# Tuning a minibinder against a Pseudomonas DUF2628 protein

The target is a DUF2628 domain-containing protein from Pseudomonas.

Target sequence: MDTTEPSREASYPPKWQERFAFYETYGAPKTATCKKAFKELPFRKKLLIIRCWPAFFLGPFYLIFALGLKKKGLAMLGIAFSTGLLELLFQELTGIDVPQALDFGISIGFAIANSMIANYAYYLKEMKNTQSWNPWEGFSAFGWI

Starting binder: DRFLNHFFGPLLAIIEAIKNGNYEEAIRLMKFFYKIETLVIMKYYYGFDEEEIEEEIEEELAQ

This is the structural model for those sequences.
């Protein structure tokens, strides 16, 4: 342990060091161990662990180009693009315009999803050297389950 | 346009406010995104009580 972990984590910014240490200690977000540990954190620490502001605003492009999450970033990009195609198809078939407020709400949902998955996905890539096409790898499909 | 919104909706809204010189709107949007992201993740994924989360958010934003 001492010969492999302190030097690797120390090469990252302090916020990333803390995020990596949390996931290394407690495991994937879906596990009971991680959820229990997360619930015990002070509010600011909870936000540090679950939030990535660059991913919120820059979406899949931050995941792909800044974090190097090519598989998961492309998956998120494809999902967002497909939703747009479905909206276009709906409008072409029905003649009913999708309200602007709904589009904005959808965009916020994608922003939250990208921000939510970024930190653990980057941990897996950098510390475990693993990547999958599942952006929600390590998360349960329903957080309340 | 629709696709740009799905990728960058929140960013584009902030940029538009700044372009119009409406910096109070940009701050309002940033606070809104802070609140909505925190509430959605904490309530929806982790099951925390919504009113309790709102109190924590208000304390952080009032600083």
């Amino acid at each position: 342990m001492d010969t492999t972990e302190p030097s690797r984590e120390a090469s990252y910014p302090p916020k990333w060091q803390e995020r990596f240490a949390f996931y290394e200690t407690y495991g994937a977000p879906k596990t009971a161990t991680c959820k229990k540990a997360f619930k015990e954190l002070p509010f600011r620490k909870k936000l540090l662990i679950i939030r990535c502001w660059p991913a919120f605003f820059l979406g899949p492009f931050y995941l792909i180009f800044a974090l190097g999450l090519k598989k998961k970033g492309l998956a998120m990009l494809g999902i967002a693009f497909s939703t747009g195609l479905l909206e276009l198809l709906f409008q072409e078939l029905t003649g009913i315009d999708v309200p602007q407020a709904l589009d904005f709400g959808i965009s916020i949902g994608f922003a939250i999803a990208n921000s939510m998955i970024a930190n653990y996905a980057y941990y897996l890539k950098e510390m475990k050297n693993t990547q999958s096409w599942n952006p929600w790898e390590g998360f349960s499909a329903f957080g309340w389950i | 346009d629709r696709f740009l919104n799905h990728f960058f909706g929140p960013l584009l809204a902030i940029i538009e406010a700044i372009k119009n010189g409406n910096y109070e709107e940009a701050i309002r949007l940033m606070k809104f995104f802070y609140k909505i992201e925190t509430l959605v993740i904490m309530k929806y994924y982790y099951g925390f009580d919504e009113e309790e989360i709102e109190e924590e958010i208000e304390e952080e934003l009032a600083q």

Every structure and binding outcome here is a computer prediction, and none has been measured.

## Round 1: Leu11Phe

Is Leu11Phe predicted to hurt or help binding, with the starting binder as the baseline?

Prediction: Neither. Leu11, in the binder's first helix, rests against target Phe57. Phenylalanine keeps that contact and also reaches target Leu58, but either hydrophobic side chain seems adequate here. The baseline keeps leucine.

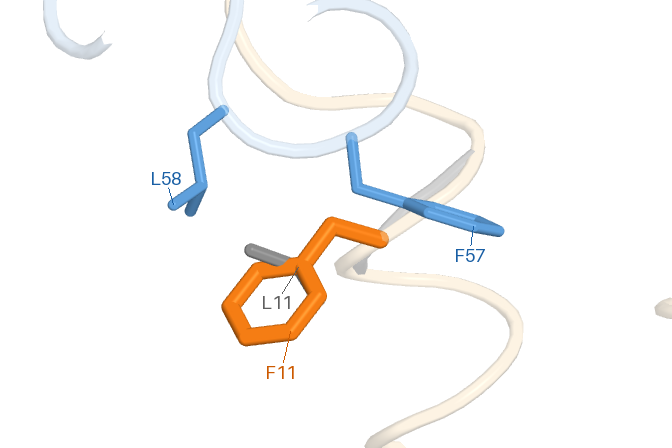
Leu11Phe beside target Phe57 and Leu58, with the old side chain in gray, the new one in orange and target residues in blue. The close-ups each come from a single predicted structure, whose polar contacts are dashed; a bond that most other predictions lack is treated as absent in the text.

## Round 2: Ile41Leu

How does predicted affinity change with Ile41Leu?

Prediction: It holds steady. Ile41, in the binder's second helix, sits among target Ile50, Ile112 and Met116. Leucine, the same size but branched differently, touches all three, suggesting that this nonpolar patch accepts either shape. Ile41 stays.

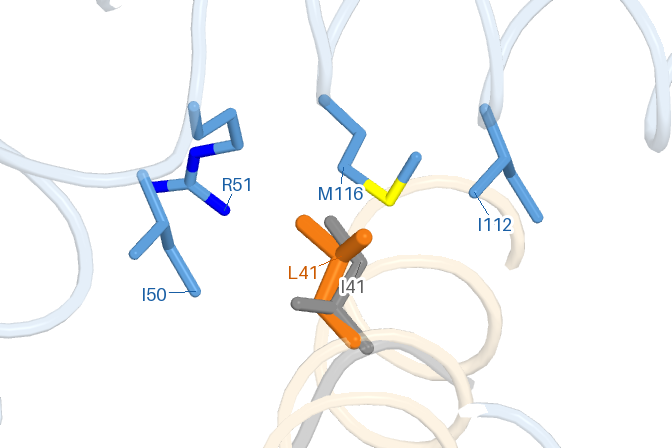
Ile41Leu with target Ile50, Arg51, Ile112 and Met116.

## Round 3: Val40Phe

In your opinion, does Val40Phe push predicted affinity up or down?

Prediction: Neither direction, it seems. At this second-helix position, both side chains touch only target Ile112, so the larger ring finds no new partner. Elsewhere, binder Met30 loses contact with target Trp53. The mutation is not kept.

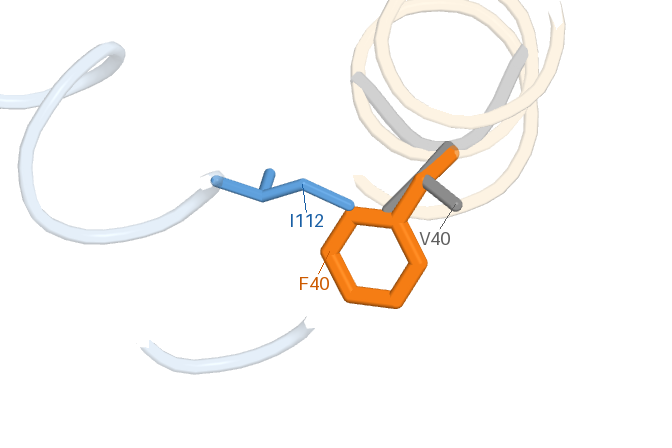
Val40Phe next to target Ile112.

## Round 4: Ile41Met

Before I order Ile41Met, tell me: is it expected to hurt binding?

Prediction: No, it is essentially neutral. Flexible methionine keeps isoleucine's three partners and adds target Ser115, while binder Tyr45 loses its hydrogen bond to the backbone of target Ser140. Medium-sized hydrophobic residues look interchangeable at position 41. The baseline is unchanged.

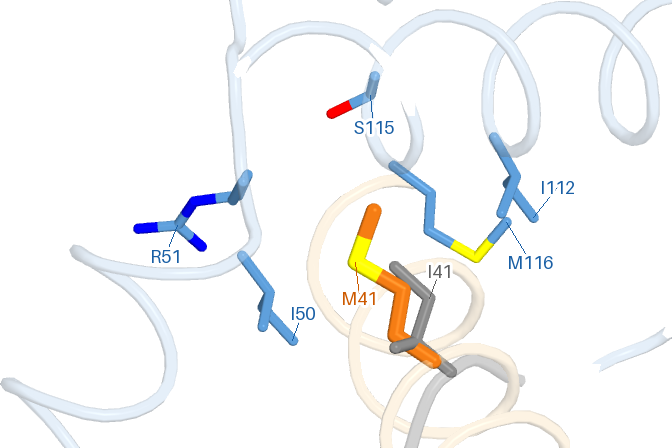
Ile41Met among target Ile50, Ile112, Ser115 and Met116.

## Round 5: Phe8Ile and Glu60Asp

Do Phe8Ile and Glu60Asp together hurt or help modelled binding?

Prediction: They help. In the first helix, Ile8 covers target Leu58 and Phe61 as phenylalanine did. In the third, the shorter Asp60 preserves the salt bridge to target Arg44 but no longer packs against target Phe43. Binder His6 also gains contact with target Ala80 and a hydrogen bond to target Thr83. The first helix may be seated better, though neither mutation can be credited alone. Both enter the baseline.

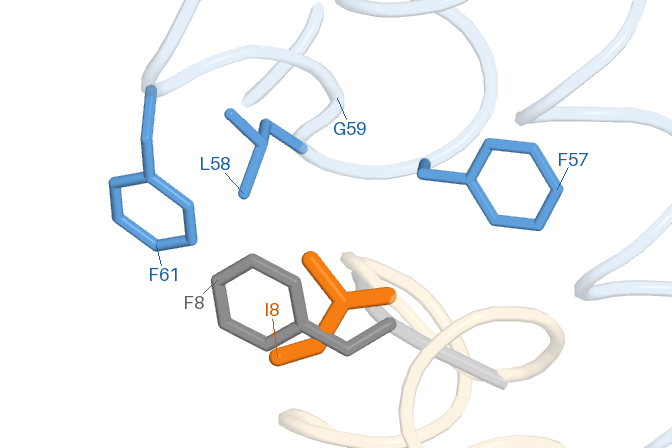
Phe8Ile near target Phe57, Leu58, Gly59 and Phe61.

## Round 6: Thr38Asp and Tyr45Ala

What happens to predicted affinity with Thr38Asp and Tyr45Ala?

Prediction: It falls sharply. Both positions lie in the second helix. Thr38 touches target Phe43 and Leu47; aspartate loses Phe43 and forms a salt bridge with target Arg51. Tyr45 lies against target Phe139 and Gly143 and hydrogen-bonds to the Ser140 backbone, whereas alanine touches only target Met116. Losing the ring could be costly, as could placing a charge beside nonpolar residues. The pair is dropped.

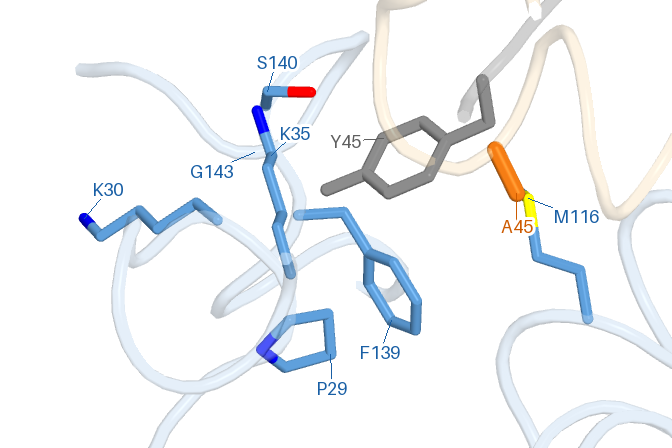
Tyr45Ala with target Met116, Phe139, Ser140 and Gly143.

## Round 7: Phe3Leu

Would you say Phe3Leu moves computed affinity up or down?

Prediction: Down. Phe3, early in the first helix, spans target Phe81, Gly84 and Leu85. Leucine no longer reaches Leu85, and binder Arg2 also slips off Gly84. Glycine leaves a hollow on a helix surface, which a broad ring probably covers better. Phe3 stays.

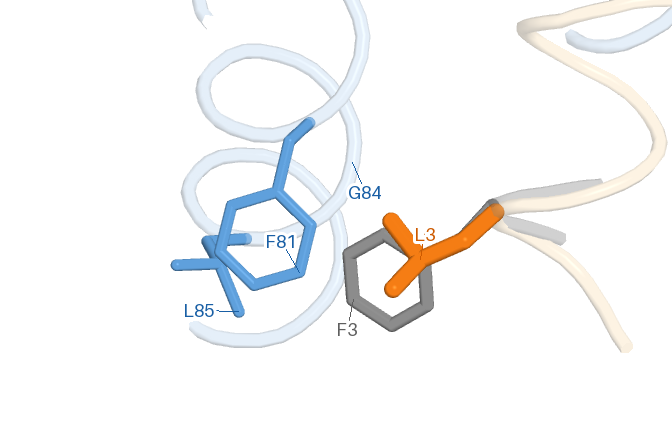
Phe3Leu against target Phe81, Gly84 and Leu85.

## Round 8: Thr38Trp and Ile41Tyr

Before Thr38Trp and Ile41Tyr go on the order sheet, are they predicted to hurt binding?

Prediction: Yes, badly. Trp38 adds target Phe38, Lys46 and Ile50 to threonine's partners, while Tyr41 trades target Ile112 for target Phe38. Meanwhile binder Met42 loses target Phe43 and Ile50, and binder Phe32 loses target Ile108. Two bulky rings a helical turn apart may crowd out existing packing. Neither is kept.

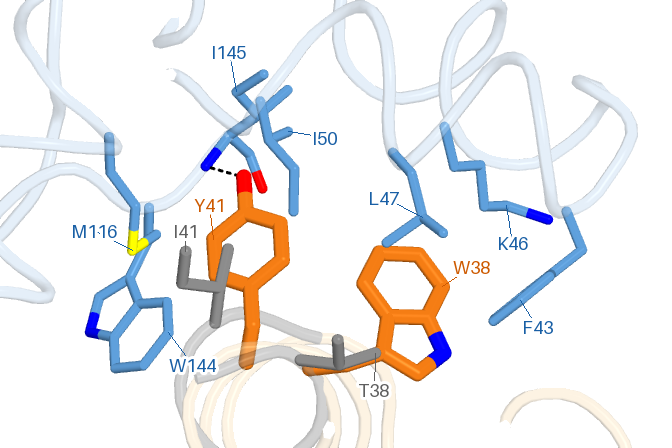
Thr38Trp and Ile41Tyr near target Phe43, Lys46, Leu47, Ile50 and Met116.

## Round 9: Asp1Gly

Does Asp1Gly hurt or help predicted binding?

Prediction: It helps. Neither residue makes a lasting target contact from the binder's N-terminus. Far along the chain, binder Tyr45 and Tyr46 both gain contact with target Lys35. Removing a negative charge or loosening the terminus might matter, but the contacts offer no direct explanation. Gly1 joins the baseline.

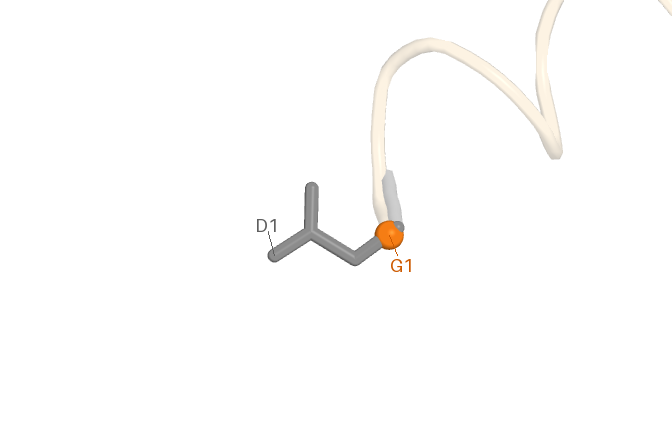
Asp1Gly, with no target residue close enough to draw.

## Round 10: Phe48Leu

How does Phe48Leu change predicted affinity?

Prediction: It rises. In the loop after the second helix, leucine keeps phenylalanine's contacts with target Phe38, Lys39 and Lys46. Binder Ile36 now meets target Ile112, and binder Tyr44 packs against target Phe142, forming a backbone-to-backbone hydrogen bond with it. The recent contacts with target Lys35 disappear, as does binder Tyr45's bond to target Ser140. The smaller side chain may let the helix end settle more favorably. Leu48 is carried forward.

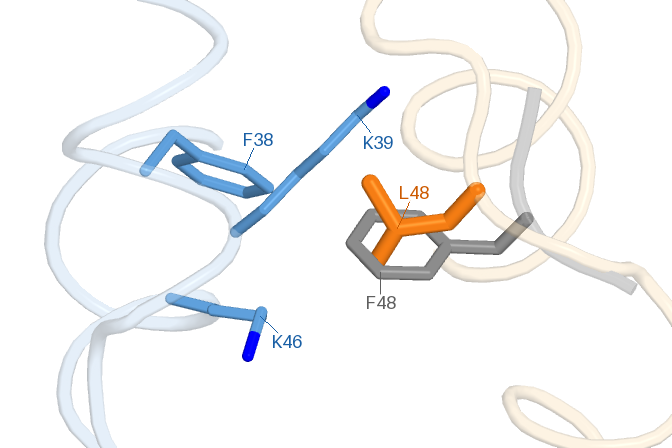
Phe48Leu beside target Phe38, Lys39 and Lys46.

## Round 11: Arg2Leu

What is your view: does Arg2Leu send predicted affinity up or down?

Prediction: Neither, apparently. Arg2, at the start of the first helix, forms a salt bridge with target Glu87 and a hydrogen bond with target Gln91. Leucine gives up both, still touches target Gly84 and Glu87, and adds target Leu88. Nonpolar packing may offset the lost polar bonds. The baseline keeps Arg2.

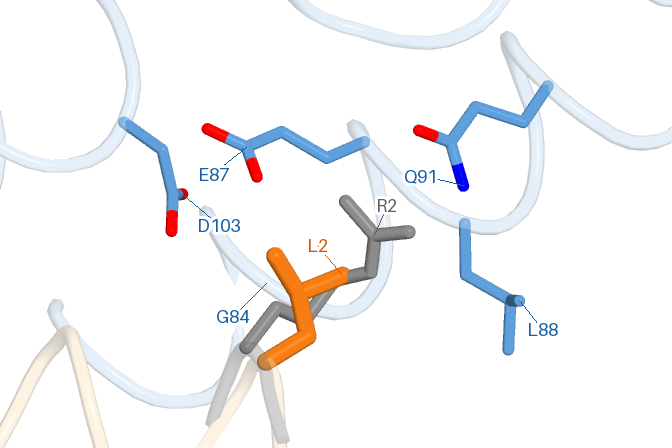
Arg2Leu with target Gly84, Glu87, Leu88 and Gln91.

## Round 12: Phe7Asp

Before I order Phe7Asp, should I expect it to hurt binding?

Prediction: No, it makes little difference. Phe7, in the first helix, touches target Phe61, Leu77, Ala80 and Phe81. Aspartate keeps only Phe61 and adds target Pro60, while binder Leu4 moves onto Phe61. Replacing a well-packed ring with a charge would usually be costly, and the contacts do not fully explain the tolerance. Phe7 remains.

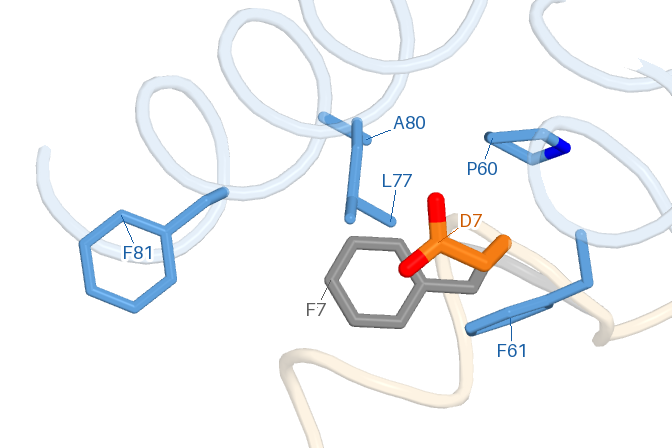
Phe7Asp near target Pro60, Phe61, Leu77, Ala80 and Phe81.

## Round 13: Ile14Thr and Asp60Tyr

Are Ile14Thr and Asp60Tyr predicted to hurt or help binding?

Prediction: They hurt. Position 14, in the first helix, only grazes target Phe57 with either residue. Asp60 touches target Phe43 in this baseline and pairs with target Arg44; tyrosine merely rests against Arg44. The lost salt bridge is a plausible cause, but polar Thr14 could also disturb the binder's own packing. Both are discarded.

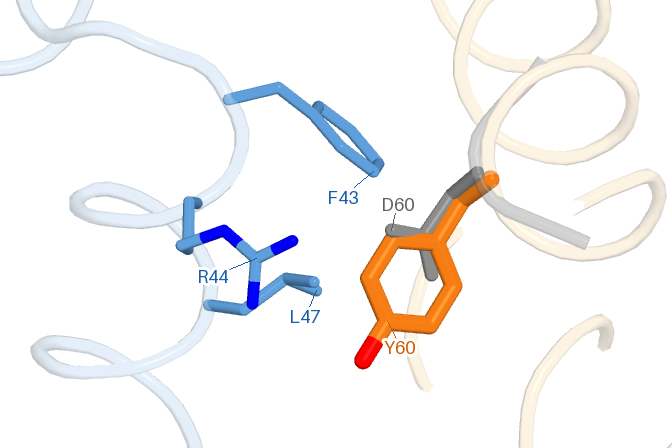
Asp60Tyr beside target Phe43, Arg44 and Leu47.

## Round 14: Met42Tyr

What does Met42Tyr do to predicted affinity?

Prediction: It drops steeply. From the second helix, Met42 fits among target Phe38, Phe43, Lys46, Leu47 and Ile50. Tyrosine retains only Phe43. Binder Ile36 and Ile41 also lose target Ile112, and binder Tyr44 loses its bond to target Phe142. A rigid ring with a polar tip probably cannot enter the pocket that methionine bends into. Met42 stays.

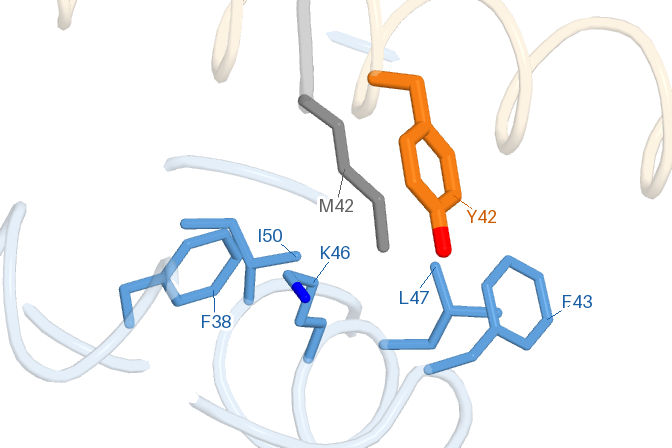
Met42Tyr with target Phe38, Phe43, Lys46, Leu47 and Ile50.

## Round 15: Arg2Phe

Do you think Arg2Phe shifts modelled affinity up or down?

Prediction: Neither way, it seems. The ring sacrifices arginine's salt bridge and hydrogen bond but spreads across target Gly84, Glu87, Leu88, Gln91, Val98 and Asp103. As with leucine, packing appears to substitute for polar bonds without improving on them. Arg2 is retained.

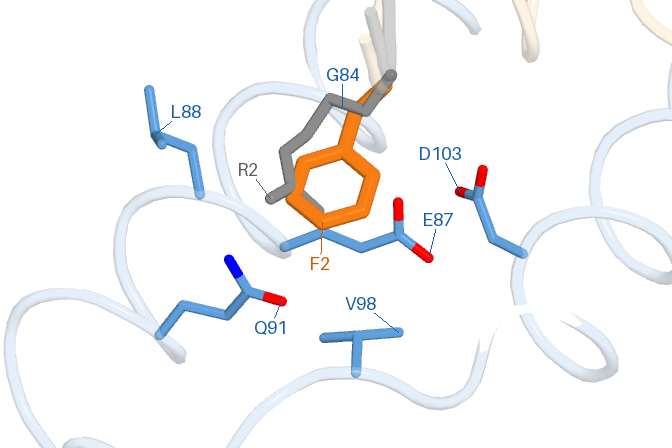
Arg2Phe among target Gly84, Glu87, Leu88, Gln91, Val98 and Asp103.

## Round 16: Gly9Phe and Gln63Glu

Before I add Gly9Phe and Gln63Glu to the order, are they expected to hurt binding?

Prediction: Yes, severely. Gly9, in the first helix, just brushes target Phe104 and Ser107. Phenylalanine packs against both and target Ile108, but binder Pro10 loses Ser107 and Ile108, and binder Asn5 loses its bond to the backbone of target Asp103. The ring may wedge the helices apart. The C-terminal residue 63 has no stable target contact either way, though an effect of its added charge cannot be excluded. The baseline stands.

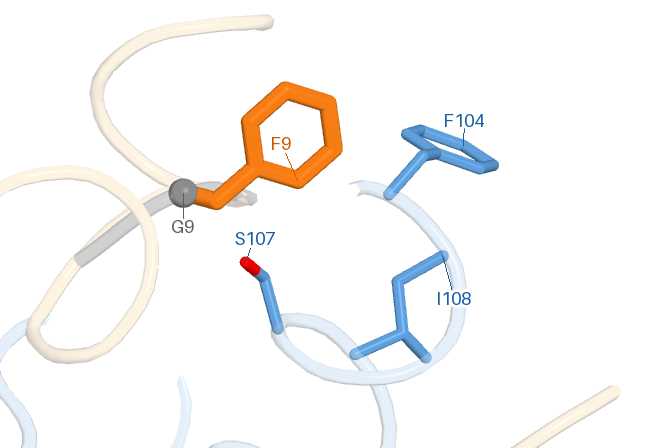
Gly9Phe against target Phe104, Ser107 and Ile108.

## Round 17: Lys43Arg and Gly47Met

Do Lys43Arg and Gly47Met hurt or help computed binding?

Prediction: They hurt considerably. Lys43, in the second helix, skims target Trp144, while arginine makes no lasting contact. Gly47, in the following loop, lies lightly against target Lys39, Gly143 and Trp144; methionine brushes only Gly143. Binder Ile36, Tyr44 and Tyr45 lose interactions with target Ile112, Phe142 and Ser140, respectively. The turn may need glycine's backbone freedom, but the two mutations are not tested separately. Neither is kept.

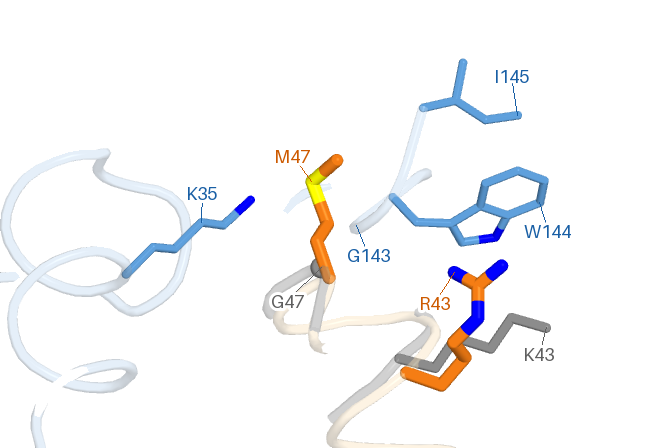
Lys43Arg and Gly47Met near target Lys35, Gly143 and Trp144.

## The final design

The best design carries Asp1Gly, Phe8Ile, Phe48Leu and Glu60Asp. It is predicted to bind far better than the starting binder, with a confidently modelled interface.

Final binder: GRFLNHFIGPLLAIIEAIKNGNYEEAIRLMKFFYKIETLVIMKYYYGLDEEEIEEEIEEDLAQ

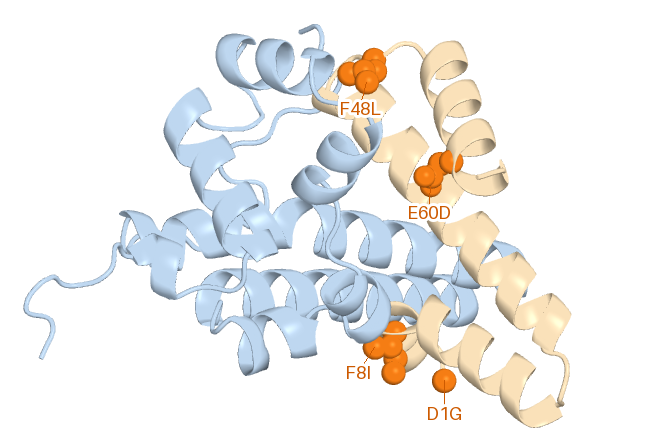
The final complex, with the target in pale blue, the binder in pale orange and side chains that differ from the start as orange spheres.

## What does this target want from a binder?

The predictions favor two largely hydrophobic helices that fit the target closely. On the binder's first helix, they prefer phenylalanine over leucine at position 3, above target Gly84. Binder His6 supplies hydrogen bonds around target Thr83, while binder Pro10 and Phe33 cover target Phe56, Phe57 and Ile108, though none of those three binder residues is varied.

On the second helix, they favor flexible methionine at 42 and a medium-sized hydrophobic residue at 41, followed by leucine at loop position 48 and glycine at the far N-terminus. Paired mutations give more tentative support to the binder's small, uncharged Thr38, aromatic Tyr45, Ile8, glycines at 9 and 47, and Asp60 facing target Arg44. Binder positions 2, 7, 11 and 40 tolerate the replacements tried.

The predictions chiefly argue against forcing large rings into close-fitting sites: tyrosine at 42, and probably aromatics at 9, 38 or 41. A side chain that gains contacts of its own can still cost its neighbors theirs.